Client: Which residue stands out at this site?

Consultant: A tryptophan, whose broad ring projects from a target helix near a short strand. The target is a two-component system response regulator from Pseudomonadota, possibly just one domain of it.

Client: The target sequence is MRILLIEDDMLIGDGIKTGLSKMGFSVDWFTQGRQGKEALYSAPYDAVILDLTLPGMDGRDILREWREKRSA

The starting binder, a nanobody numbered sequentially along its chain, is QVQLVESGGGLVQPGGSLRLSCAASGFTSSINAMAWFRQAPGKEREGVSWLSSSSGSATYVDSVKDRFTISRHNANNTVYLQMNMLKPEDTAIYYCAAIVLTTLGWYLIILIYWGQGTQVTVSS

How do they meet?

Consultant: The binder's CDR3 loop pairs backbone to backbone with the target between Asp46 and Leu52, while binder Phe37, Ile99 and Ile112 touch that tryptophan, Trp66. All structures and binding effects here come from modeling, and none has been checked by experiment.

Client: What happens in the first round, with binder changes L108Y and I110Y?

Consultant: The pair is computed to be strongly unfavorable. Originally, binder Leu108 lies against target Leu50, Leu52 and Gly59, and Ile110 against Val48, both with backbone hydrogen bonds to the strand. With tyrosines, no reliable pose emerges. Crowding is plausible, but neither change can be singled out.

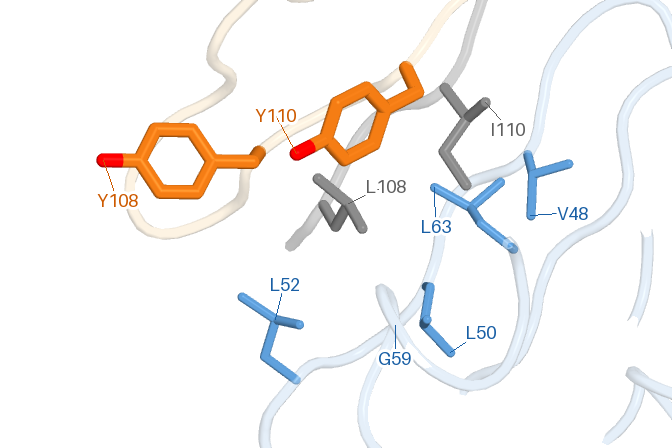
L108Y and I110Y overlaid on the earlier pose near target Val48, Leu50 and Leu52, with old side chains gray, new ones orange and target residues blue. Throughout, dashed lines are the polar contacts of just the one model drawn; the description keeps to bonds found in a majority of the models.

Client: And L108F, I109Y and I112V?

Consultant: They come out far behind the starting design in the prediction. Besides replacing Leu108, they alter binder Ile109, which touches target Ile49, and Ile112, which touches Asp46 and Trp66. The binder again cannot be placed with confidence, perhaps because rings fit poorly along this strand.

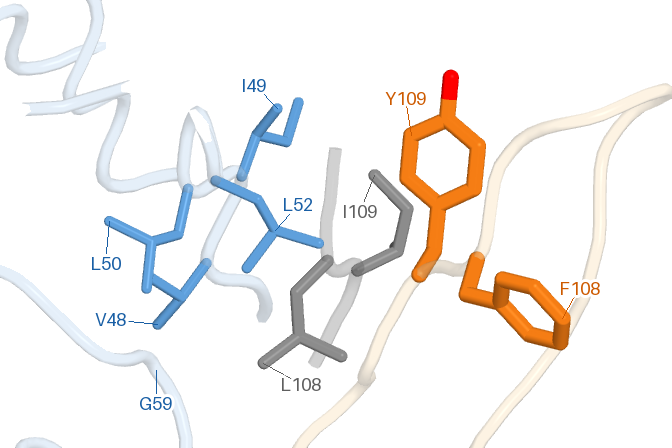
L108F and I109Y overlaid on the earlier pose beside target Ile49, Leu50 and Leu52.

Client: What about W106R in CDR3?

Consultant: It is computed to be favorable and becomes the working design. The binder's tryptophan rested against target Thr53 and made a backbone hydrogen bond with Leu52. Arginine keeps both and adds salt bridges to target Glu7 and Asp51, so a positive charge appears to suit this acidic patch. Binder Val61 also picks up target Ser71.

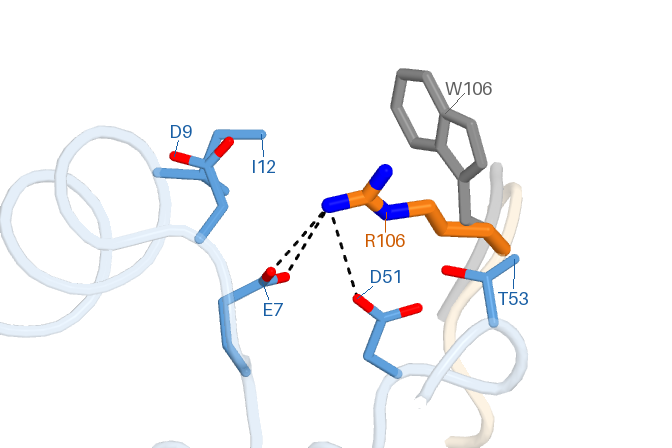
W106R with target Glu7, Asp51 and Thr53.

Client: How do L101A and I112Y fare on that background?

Consultant: They come out behind in the prediction. At binder position 101, alanine only grazes target Leu63, which leucine contacted. Tyr112 keeps the backbone bond to target Asp46 and reaches Leu40 and Tyr45, but the binder shifts, losing contacts from its Phe37, Glu44 and Trp50 to target Trp66, Ser42 and Arg67, respectively.

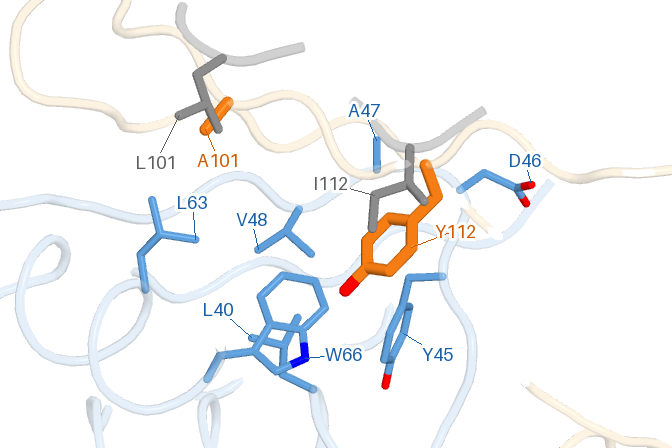
I112Y and L101A with target Leu40, Tyr45, Asp46, Leu63 and Trp66.

Client: And L101A alone?

Consultant: That is computed to be unfavorable. Binder Leu101 reaches target Leu63, whereas alanine finds no lasting partner. In this pose, shortening the side chain seems to give up a hydrophobic contact for nothing. The working design still carries only W106R.

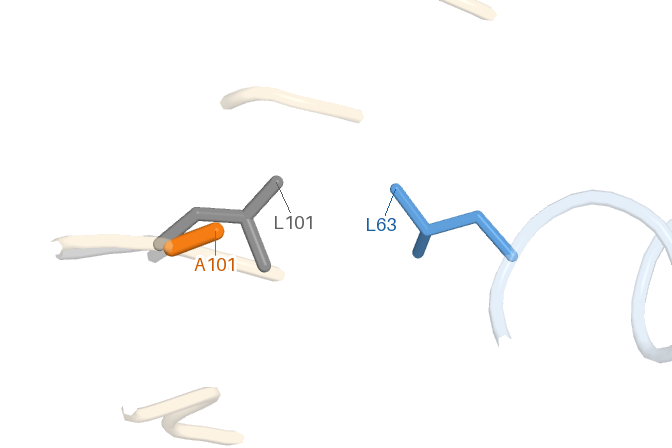
L101A beside target Leu63.

Client: What do Y107E and I110R do?

Consultant: In the prediction they come out far behind. Binder Tyr107 hydrogen-bonds to target Glu7 and touches Ile16, Ile49, Leu50 and Asp51, while Ile110 meets Val48 and Leu63. The variant has no dependable pose. Glutamate near acidic residues and arginine among hydrophobic ones could each be responsible.

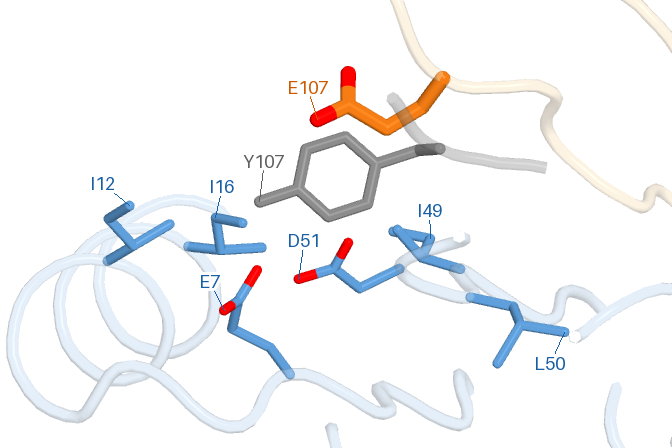
Y107E overlaid on the earlier pose near target Glu7, Ile49 and Asp51.

Client: Next, N32D, S52A and L101A together?

Consultant: This combination comes out ahead in the prediction and becomes the working design. Binder Asn32 in CDR1 and Ser52 in CDR2 had no stable contacts. Now the pose shifts: Asp32, Ala52 and Ala101 all touch target Trp66, Asp32 forms a salt bridge with Arg67, and Ala101's backbone hydrogen-bonds to that arginine.

Binder Ala33 and Ile110 also reach Trp66 as Phe37 leaves it, and binder Trp50 moves from Arg67 to Tyr41. Alanine at 101 may therefore be useful only with the right neighbors, although this round cannot divide the credit.

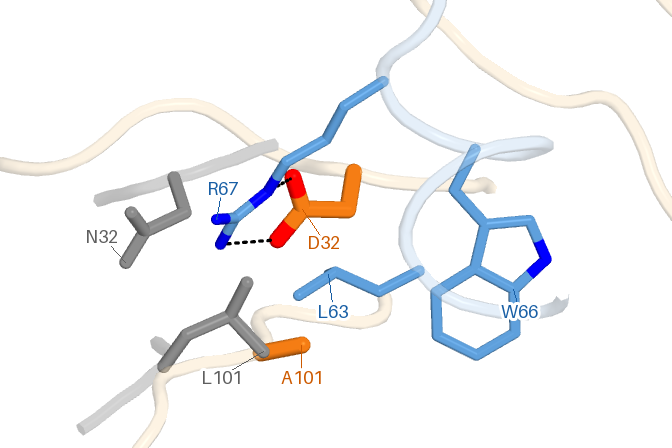
L101A and N32D with target Leu63, Trp66 and Arg67.

Client: What does I110Y do by itself?

Consultant: It is computed to be strongly unfavorable. Binder Ile110 sits against target Val48 and Trp66. Tyrosine retains Val48 but extends toward Leu63 and hydrogen-bonds to the backbone of Gly59 and Arg60. The pose shifts, breaking the Asp32 salt bridge to target Arg67 and Ala33's contact with Trp66. The larger ring apparently fits only at the expense of contacts elsewhere.

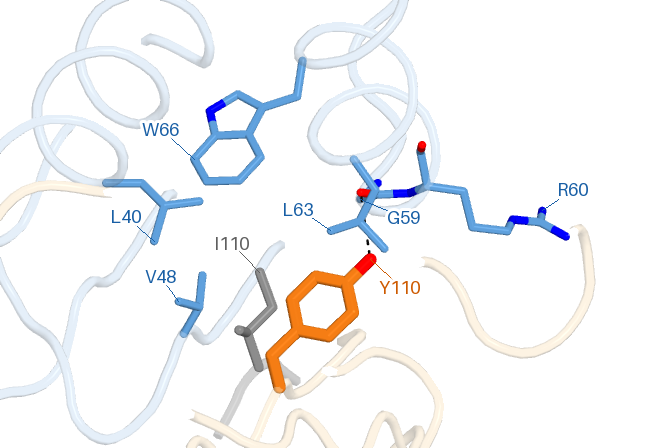
I110Y among target Val48, Gly59, Arg60, Leu63 and Trp66.

Client: How about W50D with Y107L?

Consultant: The prediction has them coming out far behind. Binder Trp50 in CDR2 leaned on target Tyr41, while aspartate merely brushes Arg67 and Arg70. Leu107 still touches target Ile49 and Asp51 but lacks the hydroxyl that bonded to Glu7. The binder shifts, again losing the Asp32 salt bridge. Either ring's removal might matter.

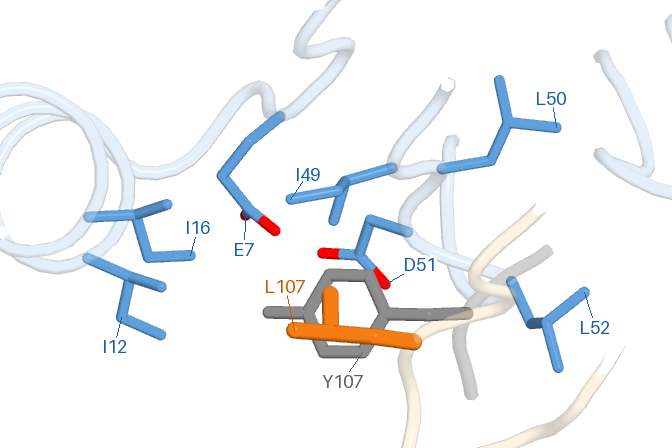
Y107L with target Glu7, Ile49 and Asp51.

Client: And D32T?

Consultant: Threonine is computed to be unfavorable. It still touches target Trp66 but loses the aspartate's salt bridge to Arg67, and binder Ala33 slips off Trp66. Since this change stands alone, it suggests that the negative charge at binder position 32 contributes.

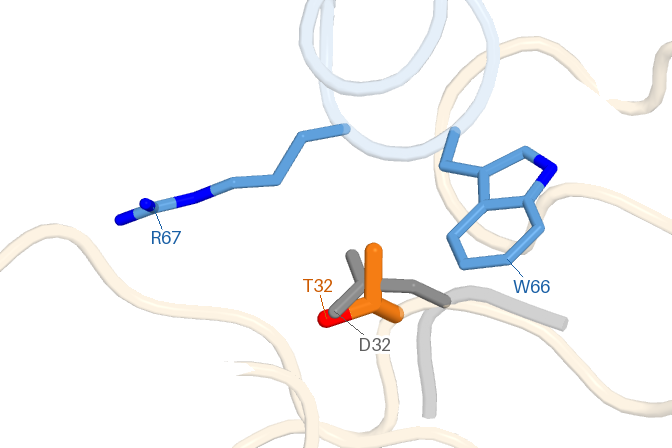
D32T beside target Trp66 and Arg67.

Client: What happens with I99Y and I112Y?

Consultant: Together they are computed to be favorable, and both join the working design. Binder position 99 touches target Trp66 before and after, now with an aromatic ring. Tyr112 keeps the isoleucine's contacts with target Tyr45 and Asp46, adds Val48, and hydrogen-bonds to the backbone of Leu40. Its length and hydroxyl seem to suit this end of the strand, though its earlier pairing with L101A warns that context matters.

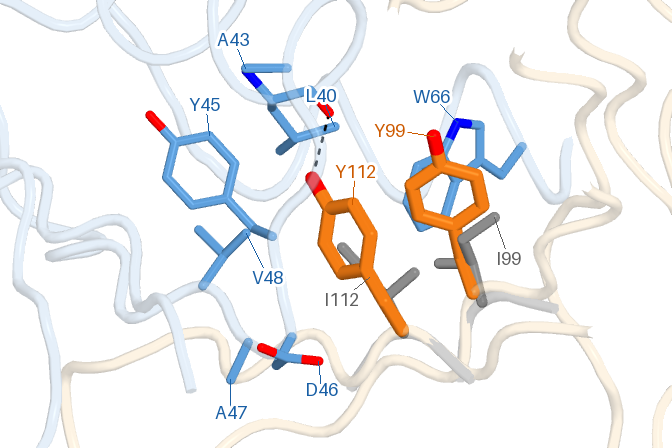
I112Y and I99Y with target Leu40, Tyr45, Asp46, Val48 and Trp66.

Client: Then S55D, G56A and Y112L?

Consultant: That set comes out behind in the prediction. Binder Ser55 in CDR2 hydrogen-bonded to the target backbone at Glu65, Trp66 and Glu68. Aspartate holds none of these, possibly repelled by the glutamates. Position 56 has no lasting contact either way. Leu112 retains target Tyr45 and Asp46 but gives up Val48 and the Leu40 bond, so there are several possible causes.

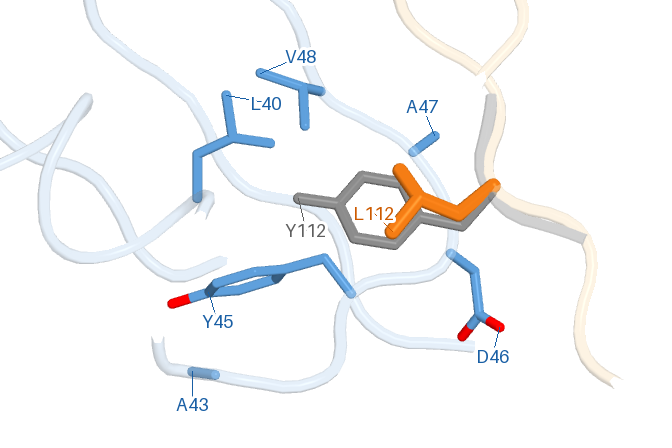
Y112L with target Leu40, Tyr45, Asp46 and Val48.

Client: What about S53L with Y99I?

Consultant: The computed effect is unfavorable. Binder position 53 only skims target Trp66 as either residue, and Ile99 touches it as tyrosine did. Binder Ala33 loses Trp66, while Trp50 gains it and Leu40. These contacts offer no clear explanation, and any advantage of Tyr99 remains entangled with the other change.

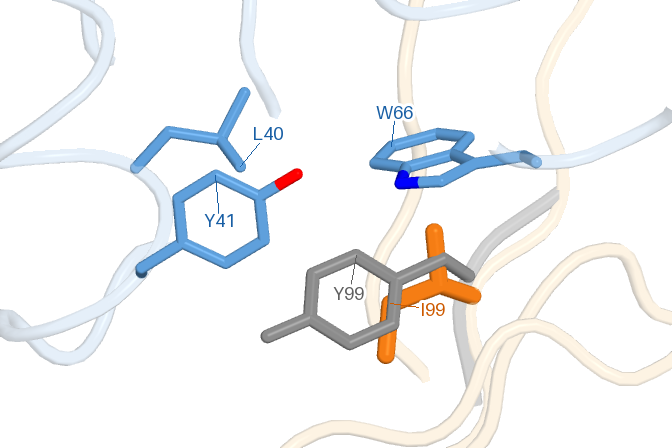
Y99I near target Leu40, Tyr41 and Trp66.

Client: And W50I, A58V and I109M?

Consultant: They come out behind the working design in the prediction. Binder Ile50 still touches target Tyr41 but cannot donate the hydrogen bond that tryptophan now makes to its backbone. Position 58 stays unengaged. Met109 abandons target Ile49 and only grazes Val48. New contacts from binder Leu108 to Gly59 and Tyr112 to Leu40 apparently fail to compensate.

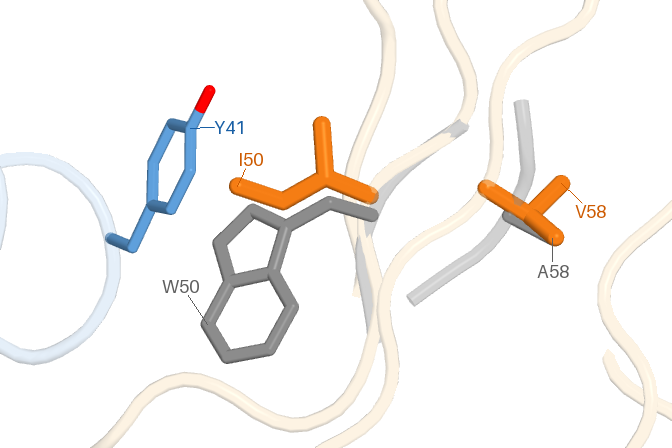
W50I and A58V with target Tyr41.

Client: How do R106L and L108S fare?

Consultant: This pair is computed to be strongly unfavorable. Both binder positions keep their backbone bonds, but Leu106 loses the salt bridges to target Glu7 and Asp51, and Ser108 no longer reaches Leu63. The binder's CDR2 also loses contacts with target Trp66 and Arg67. Backbone pairing seems to need support from suitable side chains.

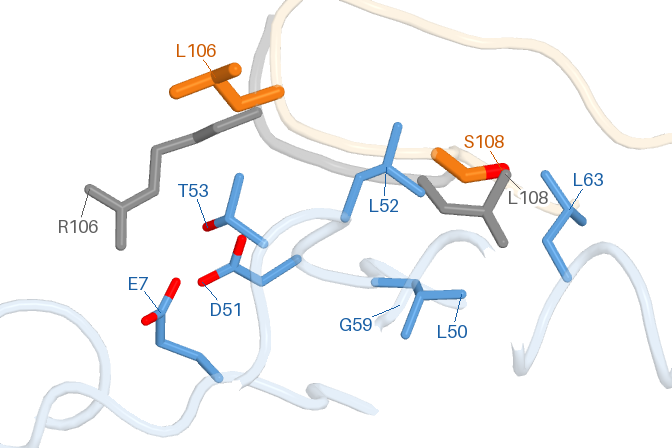
L108S and R106L with target Glu7, Leu50, Asp51, Leu52 and Leu63.

Client: And V100T in CDR3?

Consultant: It comes out behind in the prediction. Neither valine nor threonine at this binder position stays in touch with the target, so the contacts do not explain it.

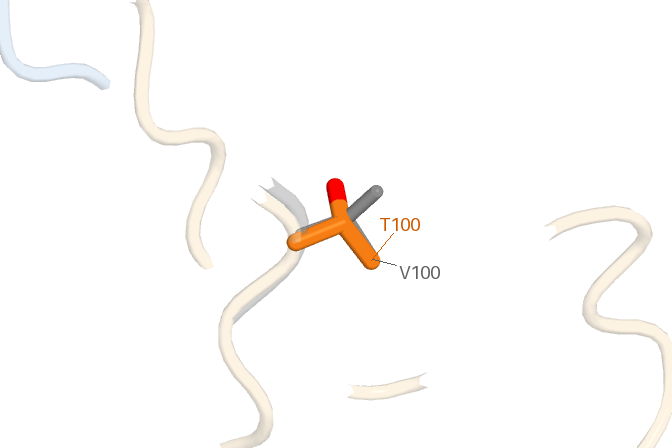
V100T, with no target residue close enough to be drawn.

Client: Which design is best overall?

Consultant: The one carrying N32D, S52A, I99Y, L101A, W106R and I112Y. It comes out far ahead of the start in the prediction, with a confidently modeled interface.

Its sequence is QVQLVESGGGLVQPGGSLRLSCAASGFTSSIDAMAWFRQAPGKEREGVSWLASSSGSATYVDSVKDRFTISRHNANNTVYLQMNMLKPEDTAIYYCAAYVATTLGRYLIILYYWGQGTQVTVSS

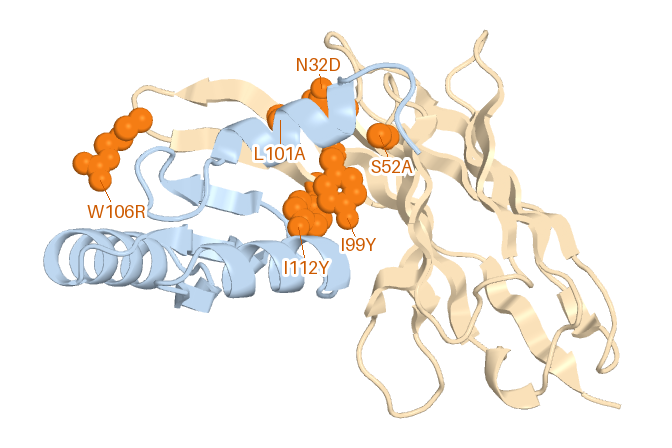
The final complex, with the target pale blue, the binder pale orange and side chains that differ from the start as orange spheres.

Client: So what does this target want from a binder?

Consultant: The predictions favor a CDR3 paired with the target from Asp46 to Leu52, with aliphatic side chains at binder positions 108 to 110. They also favor complementary charges: binder Arg106 facing target Glu7 and Asp51, and binder Asp32 facing Arg67.

With less certainty, since these were changed in groups, they favor small Ala52 and Ala101 together with Tyr99 around target Trp66 and Arg67, plus hydrogen-bonding side chains at binder Trp50, Ser55, Tyr107 and Tyr112. They argue against tyrosine at 110, removing either salt-bridging charge, and shortening Leu101 on its own. Rings at 108 and 109, or charges at 107 and 110, also look risky.